Designing a minibinder against L-fuculose-phosphate aldolase

The target is L-fuculose-phosphate aldolase from Methanocella.

Target sequence: MWREIAYWGKKLDDAGLVSSRFGNISVRTKNGLLIKRSGVMLGNIQGPEDLVEVGLHPSDDEDDSIESLASTETPSHCAIYLSTNARAIIHAHPRFGIIESLLQKDEVKPLDSEGLPFLGTIPIIDGETGSQLLYDNVSRLFSTGKYKGALNRGHGSFAIGGDLADCFNTTAMIEHSCFVKYHVDLAKK

Starting binder: SLEERVDRAFDRAVRTGSPKDILRFMRYLDRYLAEKNEDFDEESWPEYRKQAREYLQRLFDAIRRR

Here is the predicted structure of the unmutated complex.
Amino acid sequence: MWREIAYWGKKLDDAGLVSSRFGNISVRTKNGLLIKRSGVMLGNIQGPEDLVEVGLHPSDDEDDSIESLASTETPSHCAIYLSTNARAIIHAHPRFGIIESLLQKDEVKPLDSEGLPFLGTIPIIDGETGSQLLYDNVSRLFSTGKYKGALNRGHGSFAIGGDLADCFNTTAMIEHSCFVKYHVDLAKK
Amino acid sequence: SLEERVDRAFDRAVRTGSPKDILRFMRYLDRYLAEKNEDFDEESWPEYRKQAREYLQRLFDAIRRR
């Protein structure tokens, strides 16, 4: 499990879809979710100790230290897992996705021939990092079953799917479609 | 009881709105719904997700109104 998370974390970093300490990956486990530990670089996961399993089946005696070790982004992942059949989540920082989330009102409509069939439109949600507004908006959006991915205005992307490969493909396609849209729109001014 | 722990975690999350308290509620909610639905099988997953969505909507609506 940790090797797969490490693999896709490095793929995201190599593709320029995350930087340094930003972004996160999680997978749904039998006992909860496995997510990158706070302060670890996503492109530099070197062992299982760089991850934390947040139990969504805590024992009566389980302490609160897990919540302290997990990032404030963890409740967004948990809300999605509780309300959908997703088994993997990537939160990334695609630069053109972020740009388009600041330029567009409610969604980005891909202009490229692969993006629109693959993604549909890319919805844009509001909510600051670590806020209940974000947790509410991600869970409401993905619980519709209509979307593989979304943009959080000014912040980054969320991709959900059956595995991390699906989430990576969605993240990469969001960036590709936003890159094309930005430059086509710019060229037409 | 587990139901009582879920209720207390709900109330605390509404009171504070904090990421830690919201996460704690989600963890107890998941355990409660898993036990309430007996088995994690394909037939029980749709009802689990429906109940989870209802609880989450109640939480976030309550936080918004405080």

All structures and outcomes here are computed rather than measured, and real binding may differ.

Q: Round 1 makes the change M26->Q in the binder's second helix, where methionine rests against target P75, C78, A79 and L82. Is the variant predicted to enhance binding?

A: No, predicted binding drops sharply, and the starting design remains the current lead. The variant has no reliable pose to inspect. One possibility is that this design depends on methionine to cover a largely nonpolar patch.

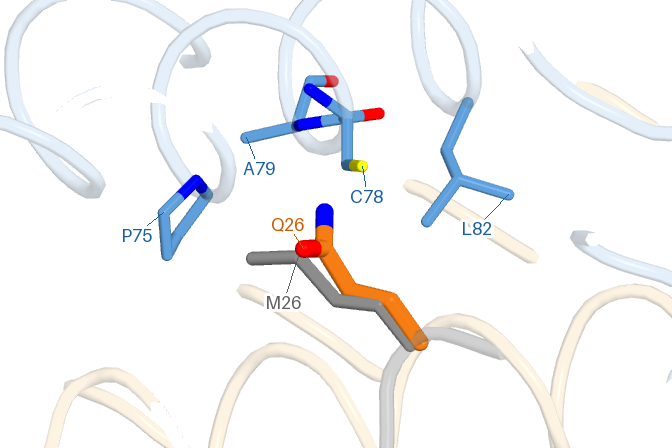
M26->Q laid onto the earlier design's pose near target P75, C78, A79 and L82, with the old side chain gray, the new one orange and target residues blue. In every panel, a dashed line is a polar contact in that particular model; the text counts only contacts that most of the models share.

Q: Round 2 tries P19->E + I22->L + R31->Y. Binder P19 touches target G130 and Y135, and I22 touches Q132 and Y135. Binder R31 lies along the target's L56 to P58 backbone and forms a salt bridge with D60. What is the predicted effect on complex formation?

A: It is predicted to be strongly disfavoured, so the changes are dropped. No dependable pose emerges. Tyrosine cannot replace the arginine's salt bridge, but either of the other changes could also be responsible.

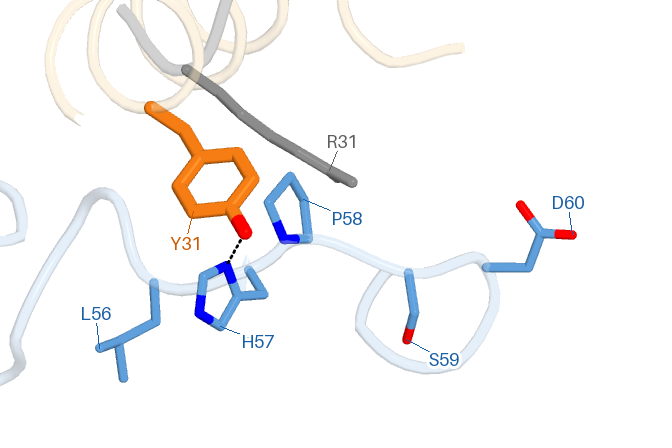
R31->Y beside target residues L56 to D60.

Q: Round 3 tests L23->M, at a leucine that sits against target V54, E67, T74 and C78. How does its predicted affinity compare with the current lead's?

A: The two are closely matched in the prediction, and leucine stays. Methionine keeps T74 and C78, trading V54 and E67 for P75, while a few contacts elsewhere lapse. The site seems to accept either flexible hydrophobic side chain.

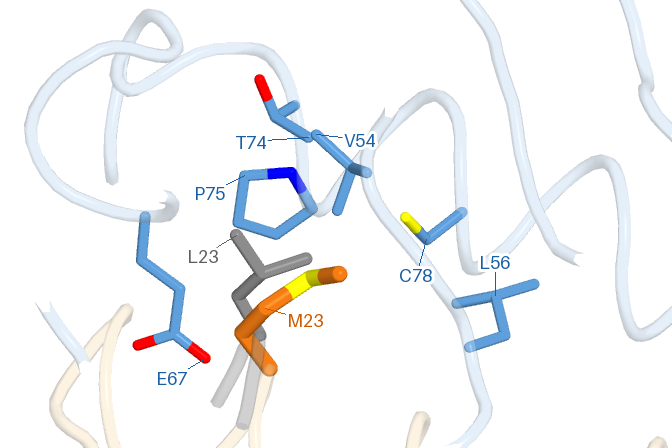
M23 replacing L23 near target V54, E67, T74, P75 and C78.

Q: Round 4 combines R27->N + R49->Y + R64->G. Binder R27 lies against target V54, L56 and P58, hydrogen-bonds to the G55 backbone and pairs with E62 and E67. Binder R49 touches target S83 and T84, and R64 pairs with D136 while sitting near the like-charged R140. Should this variant bind better?

A: No, it is predicted to bind far less well and is discarded. The model cannot place it with confidence. Removing several arginines from a binder facing an acidic surface plausibly costs salt bridges, though their individual shares are unknown.

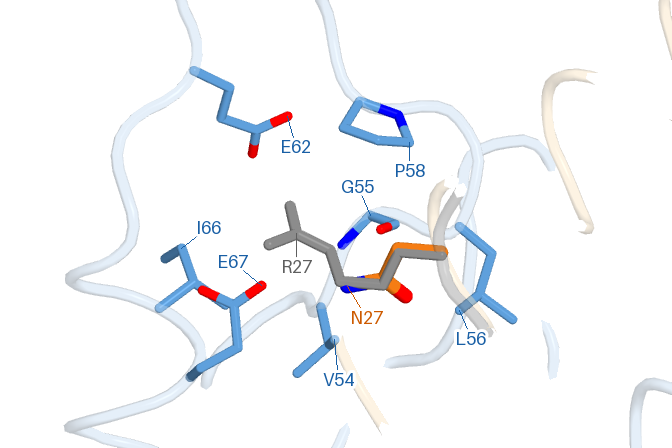
R27->N laid onto the earlier design's pose, near target V54, G55, P58, E62 and E67.

Q: Round 5 introduces Q57->F in the binder's third helix, where glutamine only grazes target R140. Predict the effect on complex formation.

A: Complex formation is predicted to be favoured, and this variant becomes the current lead. F57 lies against target S139, R140 and S143, with a backbone hydrogen bond to R140. Binder R64 also gains a hydrogen bond to target N137, although a few packing contacts elsewhere disappear. The broad ring probably covers a stretch of target helix that glutamine left mostly unused.

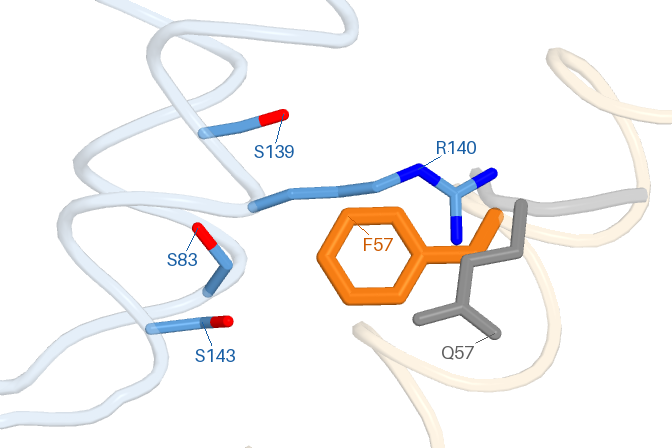
Q57->F with target S83, S139, R140 and S143.

Q: Round 6 applies R24->D + L56->M + R64->Y. Binder R24 pairs with target D64, binder L56 touches target A79, and binder R64 bonds to target D136 and N137. Where does the variant stand against the current lead in predicted affinity?

A: It is predicted to fall short and is set aside. M56 reaches target L82 as well as A79, but neither D24 nor Y64 holds a lasting contact. The lost salt bridges likely outweigh the added packing, and D24 also brings negative charge near target carboxylates.

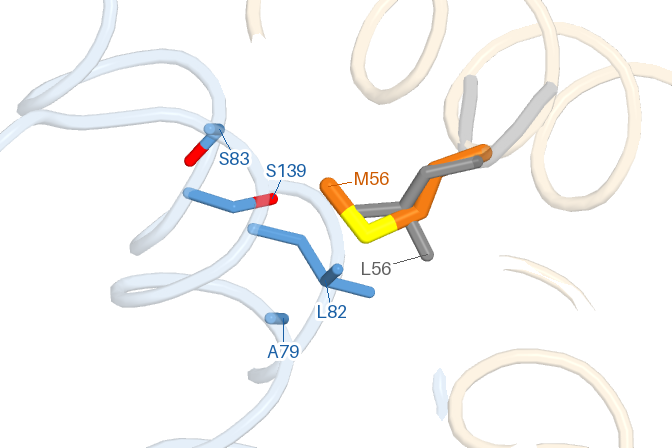
L56->M among target A79, L82, S83 and S139.

Q: Round 7 makes R24->K alone, at the arginine paired with target D64. Does the model expect enhanced binding?

A: No, predicted binding is essentially unaltered, and arginine stays. Lysine only brushes target D64 and E67. Either this particular salt bridge matters little, or a nearby positive charge is enough.

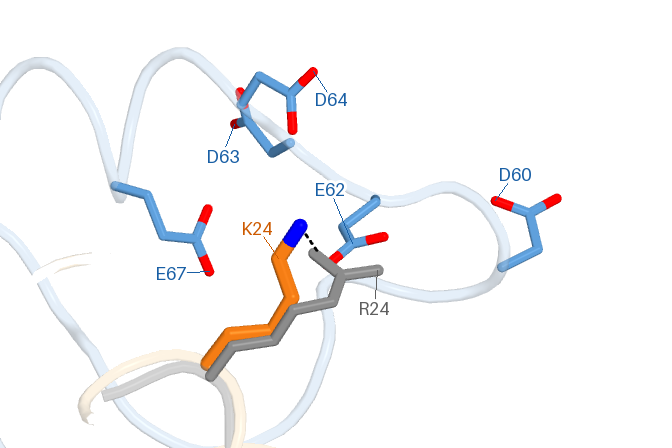
R24->K facing target D60, E62, D63, D64 and E67.

Q: Round 8 tries Y28->W + D30->G + I63->L. In the current lead, binder Y28 has no stable target contact, D30 pairs with target R28 and touches L82, and I63 touches target Q132. What is expected for complex formation?

A: It is predicted to be favoured, and all three changes enter the current lead. W28 settles on target P58, and L63 keeps the Q132 contact while adding a backbone hydrogen bond. G30 gives up the salt bridge and only skims target L56, H57 and L82. Binder A34 now meets target H57, P19 shifts from target Y135 to T72, and I22 leaves target Q132. Tryptophan is well suited to lying on a proline ring, and glycine may allow a closer approach, but no single change can be given the credit.

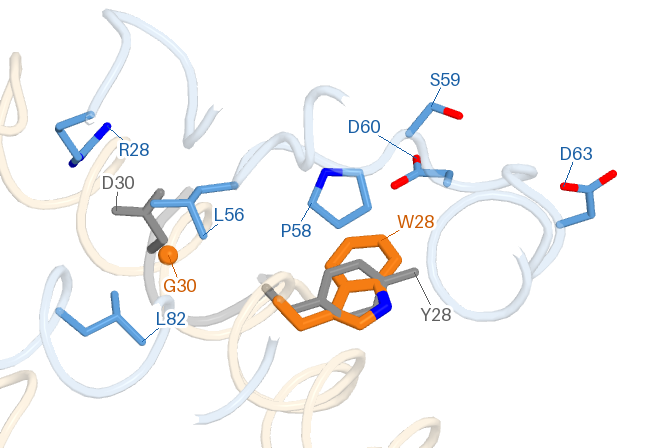
D30->G and Y28->W near target R28, L56, P58 and L82.

Q: Round 9 puts M26->Q into the updated lead, where methionine still touches target P75, C78, A79 and L82. How do the predicted affinities compare?

A: This time the variant is predicted to match the current lead closely, and M26 is kept. Glutamine packs against P75, C78 and L82 and hydrogen-bonds to the P75 backbone, while binder F60 picks up target A79. The contrast with round 1 suggests that the changes adopted since then make the interface less dependent on methionine.

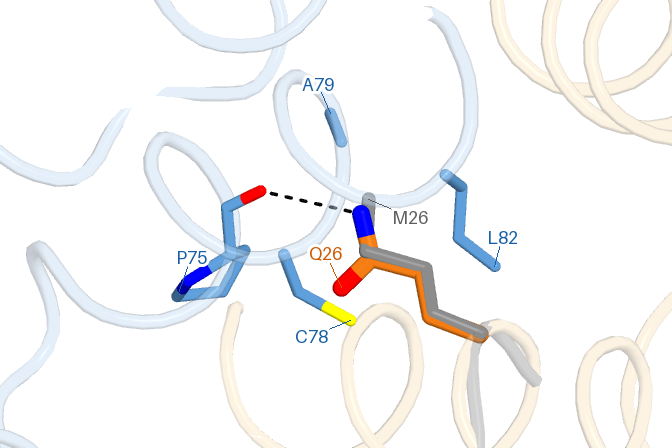
Q26 in place of M26 beside target P75, C78, A79 and L82.

Q: Round 10 combines K20->E + R27->H + G30->D. Binder K20 rests on target E67, and G30 skims target L56, H57 and L82. Binder R27 contacts target V54, G55, P58 and I66 and pairs with E62 and E67. Is binding predicted to improve?

A: No, predicted binding is greatly reduced, and the current lead stands. E20 loses its hold, and H27 keeps only packing on target G55 and P58. D30 restores the salt bridge to target R28, but binder R31 loses its backbone hydrogen bond to target L56. A likely cause is the loss of positive charge around target E62 and E67, since histidine is shorter than arginine and mostly neutral, and glutamate is repelled there.

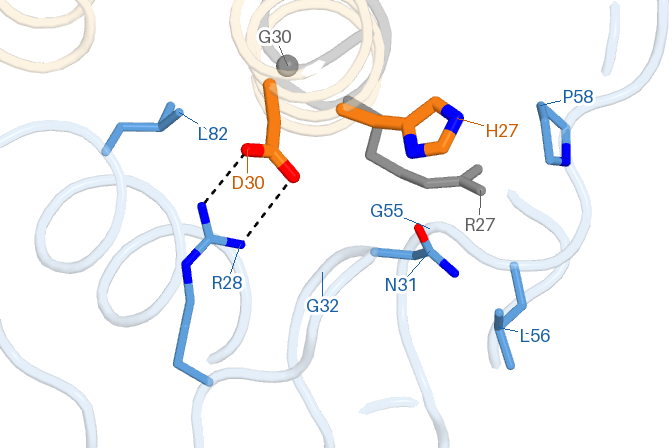
R27->H and G30->D near target R28, G55, L56, P58 and L82.

Q: Round 11 tests P46->A, at a third-helix position with no regular target contact. Predict the outcome for complex formation.

A: It is predicted to be unaffected, so the change is not kept. Alanine also stays clear of the target, though binder L56 regains target L82. Alanine generally suits helices better than proline, but any such benefit does not show here.

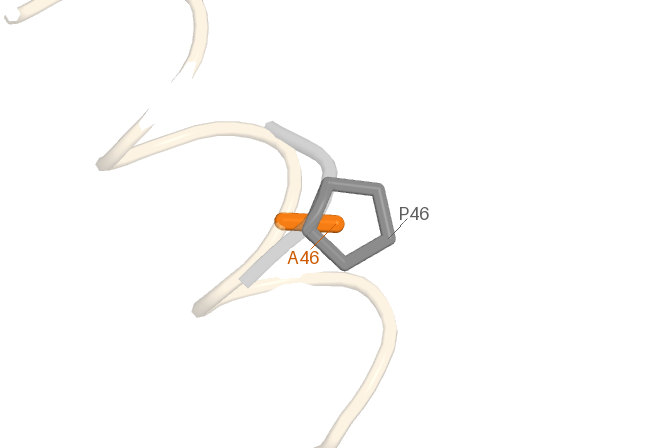
P46->A, with no target residue close enough to be drawn.

Q: Round 12 tries M26->Q + Q51->L + R65->A. Binder M26 covers target P75, C78, A79 and L82, while Q51 and R65 make no persistent contact. How does predicted affinity compare with the current lead's?

A: It is predicted to be about equal, and the current lead is retained. Q26 repeats its round 9 contacts, including the hydrogen bond to the target P75 backbone. L51 and A65 stay off the target, which probably explains why they make little difference.

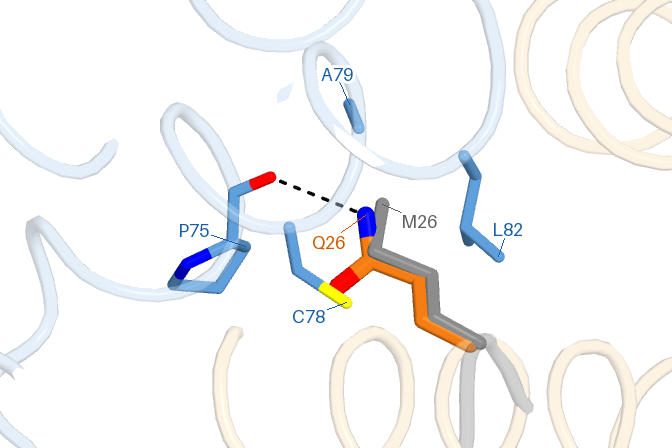
M26->Q against target P75, C78, A79 and L82.

Q: Round 13 applies R27->Y + R49->W + R53->I. Binder R27 bonds to target G55, E62 and E67. Binder R49 runs along target S83 to N85, bonding to the T84 backbone, and R53 bonds to the target S83 backbone and touches S143. Is enhanced binding expected?

A: No, binding is predicted to be much weaker, and the variant is dropped. It yields no trustworthy pose. These largely hydrophobic replacements presumably cannot reproduce the arginines' salt bridges and hydrogen bonds, though the losses cannot be separated.

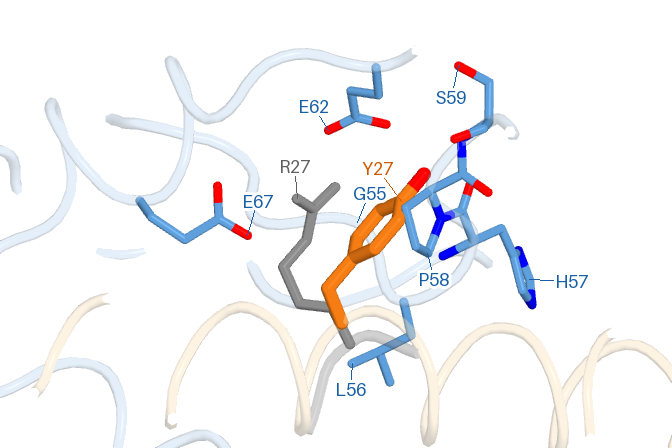
R27->Y laid onto the earlier design's pose, near target G55, P58, E62 and E67.

Q: Round 14 makes R27->A + A52->T + F57->N. Binder R27 spans target V54 to E67, A52 touches target L82, and F57 covers target S139, R140 and S143. What does the model predict for complex formation?

A: It is predicted to be disfavoured, and the changes are left behind. A27 touches only target P58, T52 still meets L82, and N57 hydrogen-bonds to R140 without the ring's packing. Binder R31 also loosens from target L56 and H57. Despite a few new contacts nearby, shrinking the side chains at 27 and 57 probably removes too much.

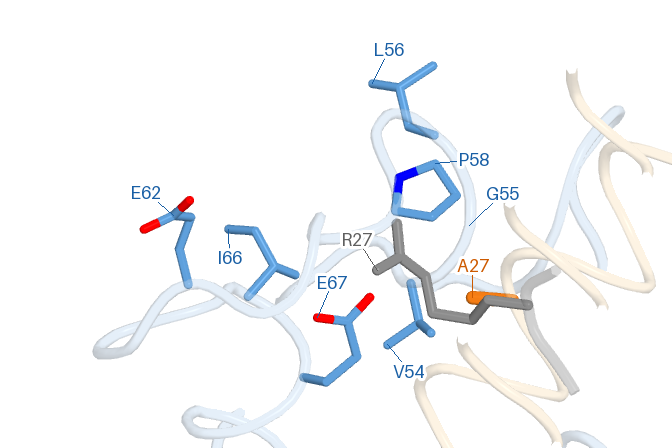
R27->A with target V54, G55, P58, E62, I66 and E67.

Q: Round 15 returns to R24->K, now in a lead whose R24 packs and pairs with target E67. How does the variant compare in predicted affinity?

A: The prediction puts it level with the current lead, which is unchanged. Lysine pairs with target D64 and E67 and hydrogen-bonds to the D63 backbone. As in round 7, the two positive residues appear interchangeable, even though lysine is now better connected.

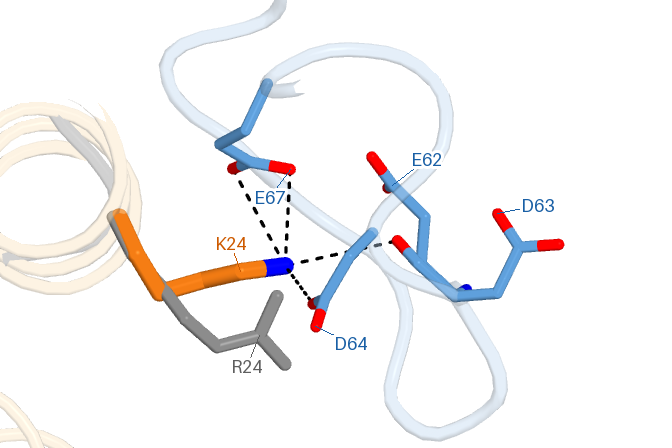
K24 replacing R24 beside target E62, D63, D64 and E67.

Q: Round 16 combines K20->R + F40->D + W45->A. Binder K20 rests on target E67, while F40, in a loop, and W45 have no consistent target contact. Does this enhance predicted binding?

A: No, predicted binding is about the same, and nothing is carried forward. R20 keeps target E67 and adds a hydrogen bond to S68, while D40 and A45 remain off the interface. Preserving the charge at 20 likely explains the tolerance. This says little about whether the lost aromatics matter to the binder's own stability.

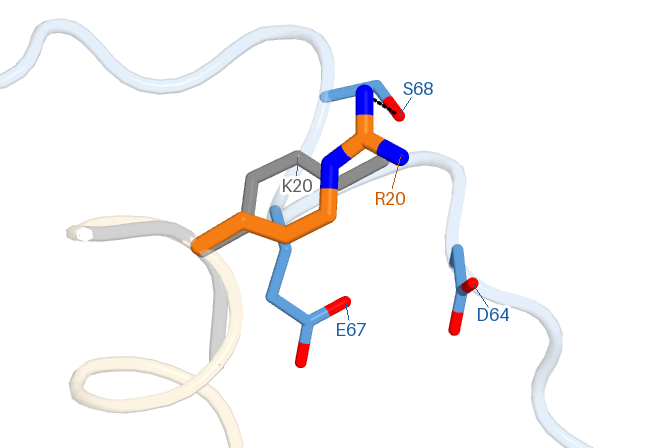
K20->R near target D64, E67 and S68.

Q: Round 17 tests L23->P, at the leucine touching target E67, T74 and C78. Predict the outcome for complex formation.

A: It is predicted to be strongly disfavoured, so leucine stays. Proline touches only target P75, while binder P19 loses target T72, and K20 and R24 lose their packing on target E67. Proline lacks the reach of leucine or methionine and has no backbone NH for helical hydrogen bonding, so it probably disturbs this whole stretch.

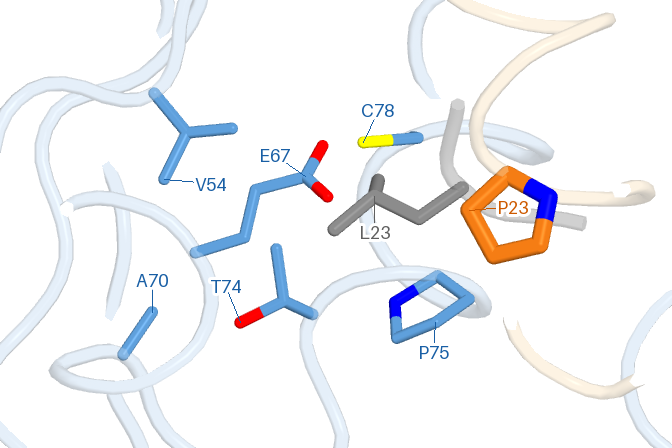
L23->P among target V54, E67, T74, P75 and C78.

The best design overall is the lead from round 8, carrying Y28->W + D30->G + Q57->F + I63->L. Its modelled interface is confident, and it is predicted to bind far better than the starting design.

Final binder: SLEERVDRAFDRAVRTGSPKDILRFMRWLGRYLAEKNEDFDEESWPEYRKQAREYLFRLFDALRRR

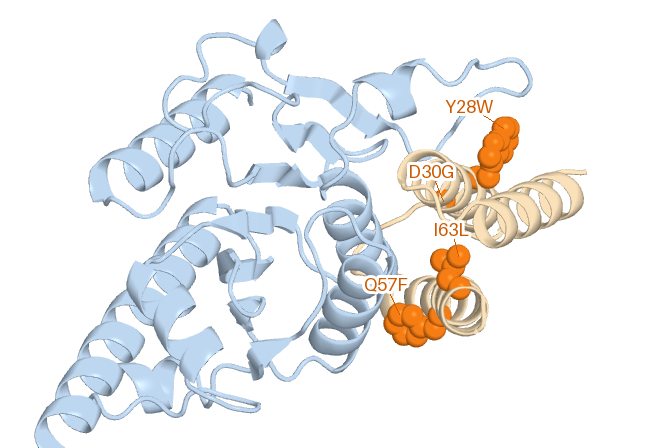
The whole final complex, with the target pale blue, the binder pale orange and side chains that differ from the start as orange spheres.

On the binder's second helix, the predictions favor positive side chains facing the target's acidic stretch from D60 to E67. Binder R27 and R31 combine salt bridges with backbone hydrogen bonds, and every variant replacing either fares worse, although always alongside other changes. Lysine or arginine serves at binder positions 20 and 24. Position 23 suits leucine or methionine against target T74 and C78. At 26, methionine works throughout, while glutamine is tolerated only in the improved design.

On the third helix, the clearest predicted gain is phenylalanine at binder position 57, against target S139, R140 and S143. Binder F60 packs on target Y135 and D136, and arginines at 49, 53 and 64 supply polar contacts around target S83, T84 and D136. Binder W28, G30 and L63 are favored as a set. The predictions argue against proline at 23, acidic residues at 20 or 24, and stripping several interface arginines at once, and they show no gain from the changes tried away from the interface.